A tryptophan stands out on a helical surface of the PORR domain-containing protein from Arundo donax, in a site where nonpolar side chains mix with serines and charged residues. A 93-residue minibinder is modelled against it.

Target sequence, possibly a single domain of the protein: MFKAALWAVWCMGPDNISAKLDFLKTTFGCSEAEMALVVSKAPQILRISEGKLSRTVKYLTVELGLKPQYIAYRPALLSYSMQRRLMPRHYVIKVLKAKGLVKEDIDFYNVVCSTEKRFKVKFLDRYKESVPGLADSYVTACSGQMPHEIQL

Starting binder: SKKSTEKDIRFAKALIEIFRKNIKEAEKSGGSKKGIKKAKKLLKIAEKLFKKLEKRVKKKKDSKKTKKKIHILMKILFAILFKLAELINSLNQ

Every structure here is predicted, and every outcome comes from comparing computed interfaces, with nothing measured.

## Round 1: position 78

The binder's Phe78 rests against target Ile17, so what follows from changing phenylalanine 78 to arginine?

The variant ranks far worse than the starting design, with no reliable bound arrangement. A charge probably suits this nonpolar contact poorly.

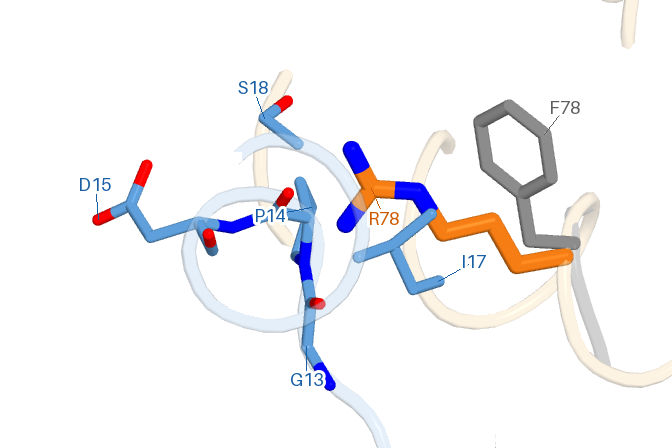
Phenylalanine 78 (gray) to arginine (orange), overlaid on the earlier pose near target Pro14, Ile17 and Ser18 (blue). Only one of the repeated predictions is pictured each time, with dashes for its possible hydrogen bonds; only those that persist from model to model count as bonds in the text.

## Round 2: position 71

Does changing histidine 71 to asparagine matter, given that the histidine touches target Pro14?

Predicted affinity is essentially unchanged, and the starting design remains the current lead. Asn71 also touches that proline, suggesting the ring is dispensable, though binder Ala79 loses contact with target Val9.

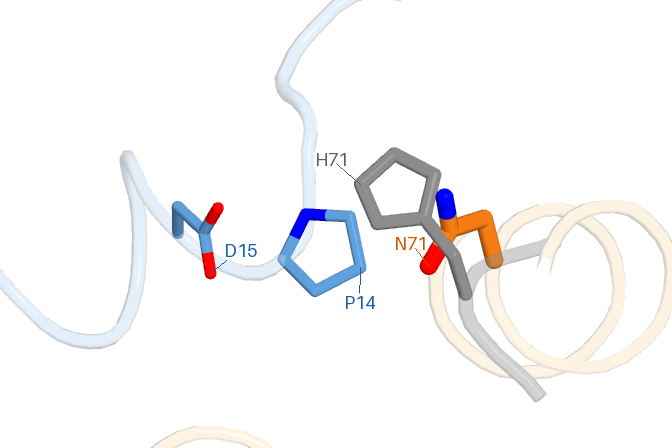
Histidine 71 to asparagine, beside target Pro14 and Asp15.

## Round 3: positions 11, 78 and 86

Binder Phe11 nestles among target Leu21, Met35, Ala36 and Val39, Phe78 meets target Ile17, and Glu86 forms a salt bridge with target Arg47. What comes of phenylalanine 11 to glutamine, phenylalanine 78 to isoleucine and glutamate 86 to threonine?

The calculation strongly disfavors the combination and cannot place it confidently. Losing aromatic packing and a charge pair could both contribute.

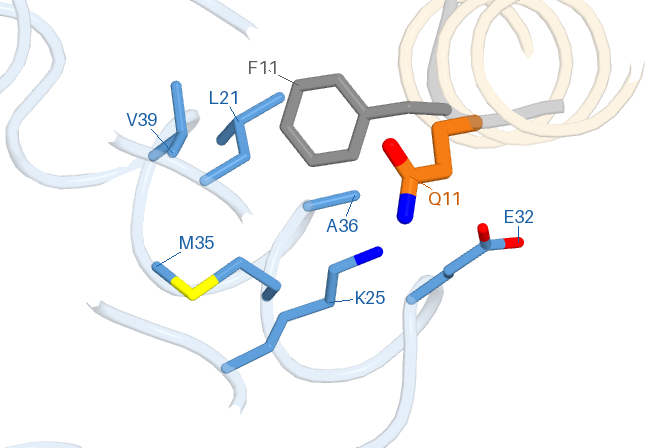
Phenylalanine 11 to glutamine, overlaid on the earlier pose near target Leu21, Met35, Ala36 and Val39.

## Round 4: positions 15, 75 and 82

Binder Leu15 touches target Ala36 and Ser40, Lys75 lies against target Trp10 and hydrogen-bonds to its backbone, and Phe82 contacts target Ile17 and Leu46. How do leucine 15 to glycine, lysine 75 to glutamate and phenylalanine 82 to isoleucine fare?

Together they are predicted to destabilize the complex severely, leaving its geometry uncertain. Reduced packing, charge reversal and glycine's tendency to loosen helices are all plausible causes.

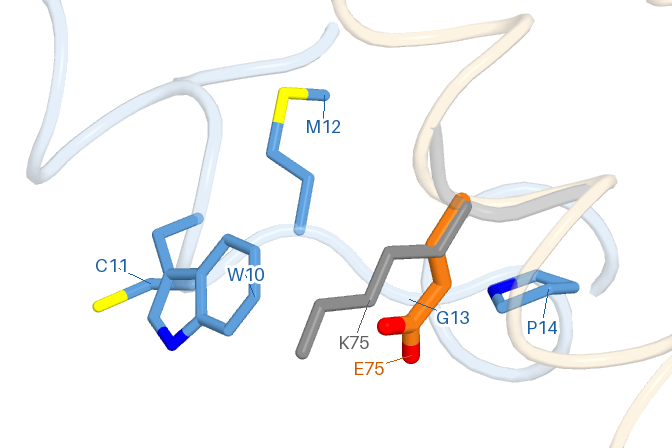
Lysine 75 to glutamate, overlaid on the earlier pose near target Trp10 through Pro14.

## Round 5: position 11

What does phenylalanine 11 to isoleucine do alone, where the ring meets target Leu21, Met35, Ala36 and Val39?

Predicted affinity decreases sharply, and no dependable pose emerges. Being nonpolar is apparently insufficient here, perhaps because branched isoleucine lacks the ring's reach and flat face.

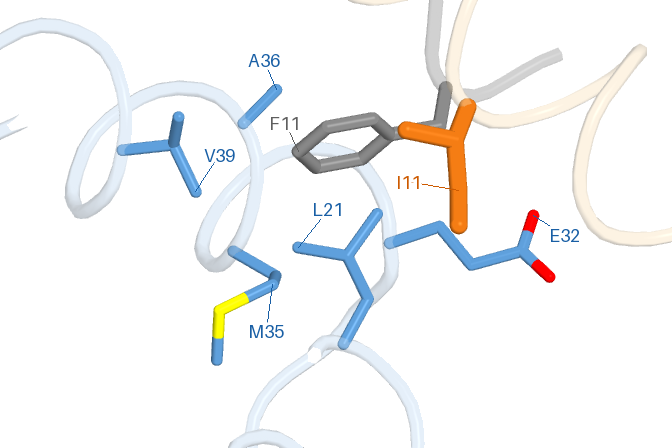
Phenylalanine 11 to isoleucine, among target Leu21, Met35, Ala36 and Val39.

## Round 6: positions 15, 18 and 19

The binder's Leu15, Ile18 and Phe19 together cover target Ala36, Leu37 and Ser40. What happens with leucine 15 to arginine, isoleucine 18 to tyrosine and phenylalanine 19 to tyrosine?

This design ranks far worse and has no trustworthy placement. Larger, more polar side chains may crowd the target helix.

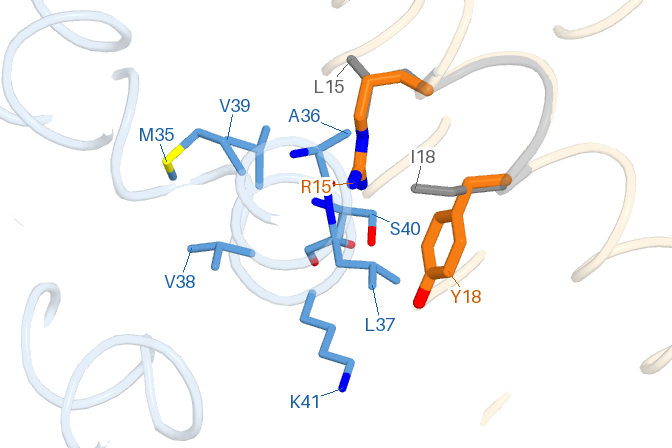
Isoleucine 18 to tyrosine and leucine 15 to arginine, overlaid on the earlier pose along target Met35 through Lys41.

## Round 7: positions 15, 85 and 89

Binder Leu15 meets target Ala36 and Ser40, Ala85 touches target Pro43, and Asn89 hydrogen-bonds to the backbone of target Ser40 and Lys41. What about leucine 15 to isoleucine, alanine 85 to valine and asparagine 89 to phenylalanine?

The set is expected to reduce affinity greatly, and its docking is unresolved. Phenylalanine cannot replace the amide's hydrogen bonds, which may be part of the cost.

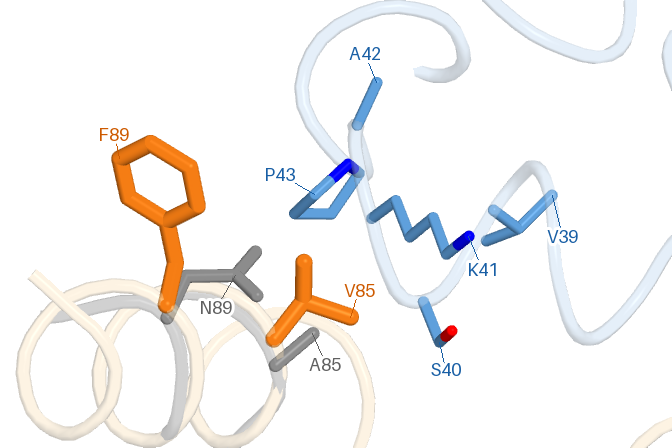
Asparagine 89 to phenylalanine and alanine 85 to valine, overlaid on the earlier pose near target Ser40, Lys41 and Pro43.

## Round 8: the same positions

How does that patch of target Ala36, Ser40, Lys41 and Pro43 receive leucine 15 to tyrosine, alanine 85 to isoleucine and asparagine 89 to aspartate?

They are heavily disfavored by the calculation, which finds no convincing complex. Added bulk may interfere, and aspartate lacks asparagine's hydrogen-bond donor.

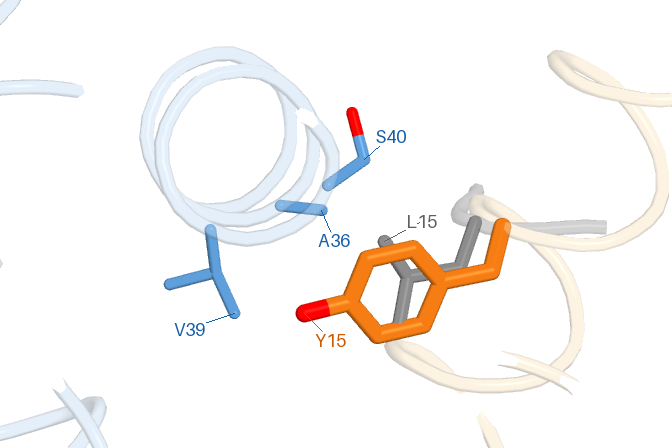
Leucine 15 to tyrosine, beside target Ala36, Val39 and Ser40.

## Round 9: position 18

Binder Ile18 leans on target Ala36 and Leu37. What is the effect of isoleucine 18 to tyrosine by itself?

A large decrease in predicted affinity follows, without a settled pose. The long phenol ring probably fits badly between closely opposed helices.

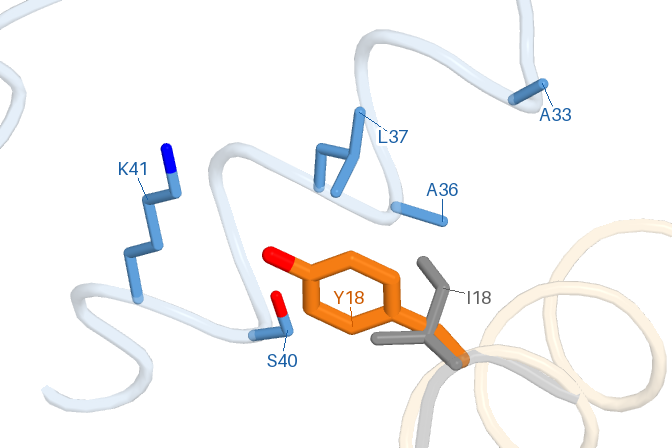
Isoleucine 18 to tyrosine, overlaid on the earlier pose near target Ala33, Ala36 and Leu37.

## Round 10: position 85

What does alanine 85 to lysine do where the binder's methyl group meets target Pro43?

It ranks far worse, and the binder's position becomes uncertain. This spot seems to offer little room for a long, charged side chain.

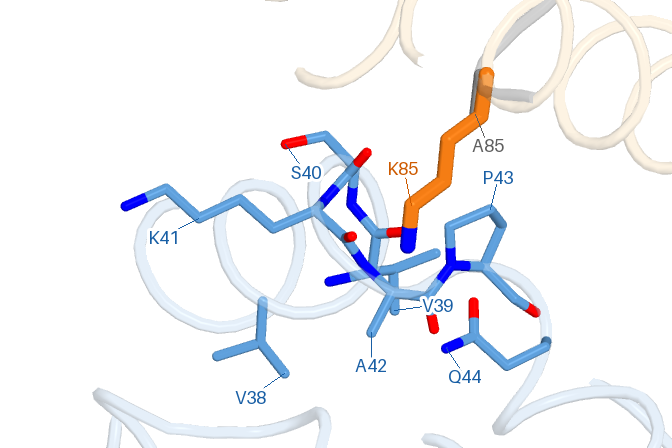
Alanine 85 to lysine, overlaid on the earlier pose near target Ser40, Lys41 and Pro43.

## Round 11: positions 15, 82 and 85

Binder Leu15 contacts target Ala36 and Ser40, Phe82 meets target Ile17 and Leu46, and Ala85 touches target Pro43. How do leucine 15 to valine, phenylalanine 82 to leucine and alanine 85 to isoleucine compare?

These substitutions are predicted to destabilize the complex greatly, with no clear binding mode. All remain nonpolar, so shape is the likelier problem.

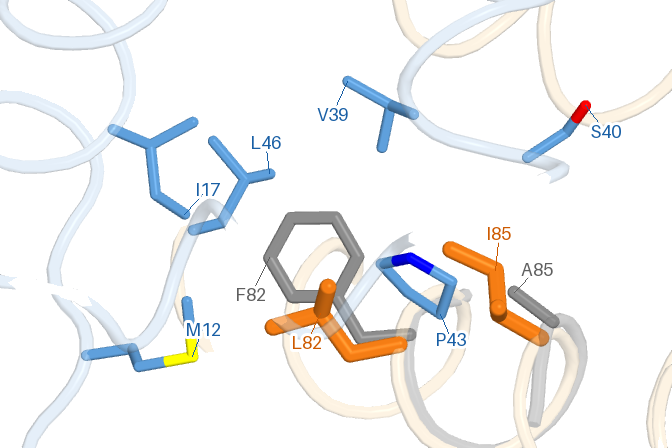
Phenylalanine 82 to leucine and alanine 85 to isoleucine, overlaid on the earlier pose near target Ile17, Pro43 and Leu46.

## Round 12: positions 15, 19 and 74

Binder Leu15 lies on target Ala36 and Ser40, Phe19 on that same serine, and Met74 on target Pro14. What results from leucine 15 to alanine, phenylalanine 19 to lysine and methionine 74 to lysine?

Predicted affinity decreases steeply, and no pose is credible. Lost nonpolar contact may explain it, although no single substitution can be blamed.

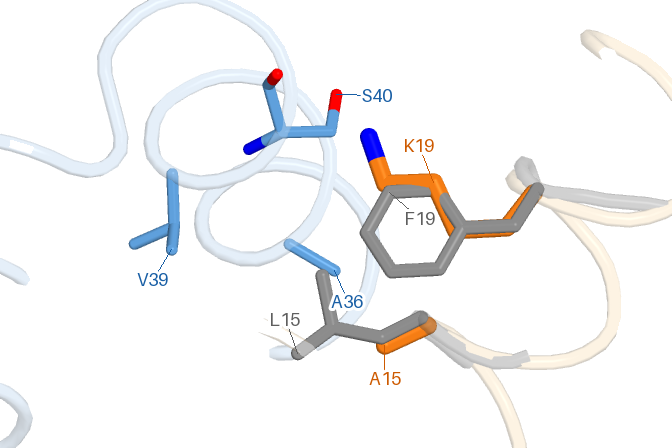
Leucine 15 to alanine and phenylalanine 19 to lysine, overlaid on the earlier pose near target Ala36, Val39 and Ser40.

## Round 13: position 14

The binder's Ala14 only grazes target Ala36. What does alanine 14 to asparagine bring?

The variant ranks better and becomes the current lead. Asn14 brushes target Glu32, Ala33 and Ala36, while binder Phe11, Ala79 and Glu86 lose their respective contacts with target Met35, Val9 and Arg47. These changes do not readily explain the gain.

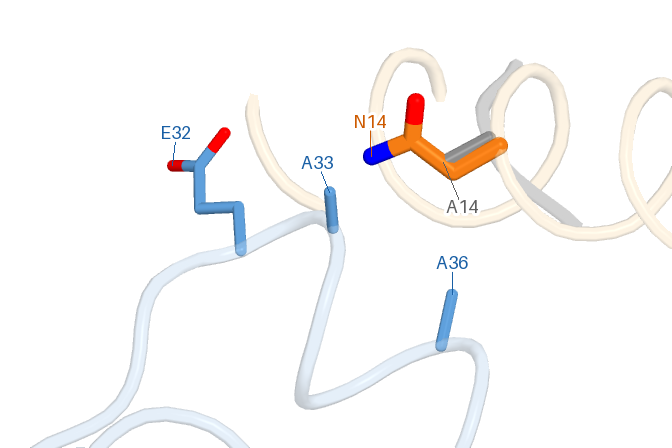
Alanine 14 to asparagine, beside target Glu32, Ala33 and Ala36.

## Round 14: position 15

With binder Asn14 in place, how does leucine 15 to phenylalanine play out where the leucine meets target Ala36 and Ser40?

It is expected to reduce affinity and is not kept. Phe15 contacts target Leu21, Ala36 and Val39, while binder Phe11 shifts from target Ala36 and Val39 to Glu32 and Met35. The rings may be competing for one patch.

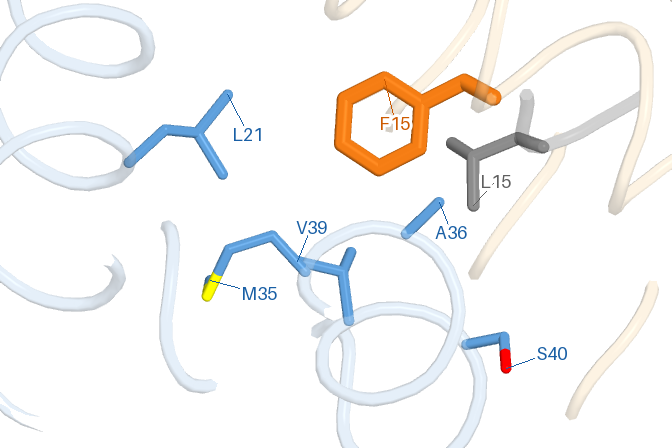
Leucine 15 to phenylalanine, near target Leu21, Ala36 and Val39.

## Round 15: positions 11, 15 and 75

Binder Phe11 and Leu15 span target Leu21, Ala36, Val39 and Ser40, and Lys75 engages target Trp10. Where do phenylalanine 11 to leucine, leucine 15 to glutamate and lysine 75 to alanine leave the design?

It ranks far worse than the current lead and cannot be positioned reliably. Removing a ring, burying a charge and losing a hydrogen bond could each matter.

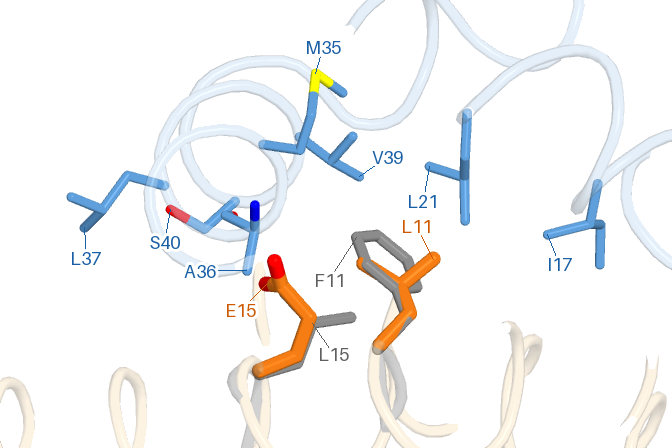
Phenylalanine 11 to leucine and leucine 15 to glutamate, overlaid on the earlier pose near target Leu21, Ala36, Val39 and Ser40.

## Round 16: positions 8, 11 and 19

Binder Asp8 hydrogen-bonds to target Ser18, Phe11 contacts target Leu21, Ala36 and Val39, and Phe19 touches target Ser40. What follows from aspartate 8 to leucine, phenylalanine 11 to tyrosine and phenylalanine 19 to asparagine?

The trio is strongly favored by the calculation and is carried forward. Leu8 settles against target Pro14, Ile17 and Ser18, Tyr11 meets target Leu21, Glu32, Met35 and Ala36, and Asn19 has no consistent partner. Binder Lys7 gains a hydrogen bond to target Ser18, Leu15 reaches target Val39 and Ile76 reaches target Trp7, while losses include binder Ser4's hydrogen bond to target Asp15. Broader nonpolar coverage may drive the gain, but the individual contributions are unknown.

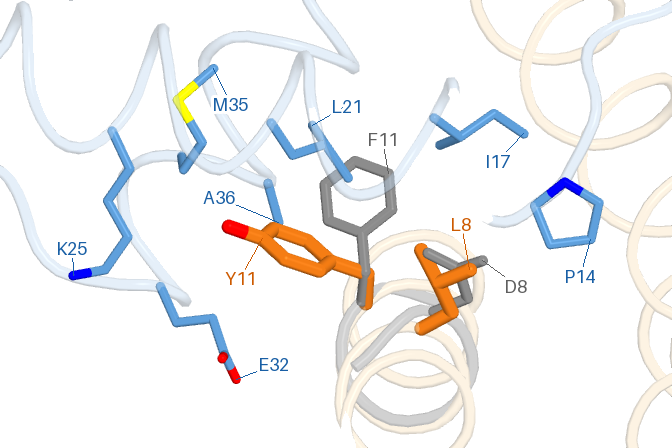
Phenylalanine 11 to tyrosine and aspartate 8 to leucine, near target Pro14, Ile17, Leu21 and Glu32.

## The resulting binder

The best design combines aspartate 8 to leucine, phenylalanine 11 to tyrosine, alanine 14 to asparagine and phenylalanine 19 to asparagine. It ranks far better than the start, with a confidently predicted interface.

Final binder: SKKSTEKLIRYAKNLIEINRKNIKEAEKSGGSKKGIKKAKKLLKIAEKLFKKLEKRVKKKKDSKKTKKKIHILMKILFAILFKLAELINSLNQ

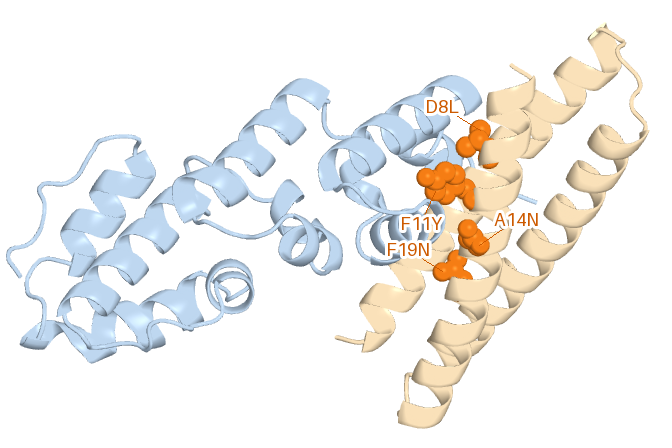
The final complex, with the target pale blue, the binder pale orange and the substituted side chains as orange spheres.

The predictions favor closely fitted, largely nonpolar faces on the binder's first and third helices. On the first, that means an aromatic ring at 11, leucine at 15 and isoleucine at 18 around target Ala36, with asparagine at 14. Leucine at 8 and asparagine at 19 are supported only in combination with tyrosine at 11.

On the third helix, the favored design keeps Phe78 and Phe82 against target Ile17, small Ala85 against target Pro43, Lys75 near target Trp7 and Pro14, and Asn89 bonded to the target backbone. Positions 75, 82 and 89 are never varied alone, while 71 accepts histidine or asparagine. The calculations argue against arginine at 78, lysine at 85, isoleucine at 11 and bulky rings at 15 or 18.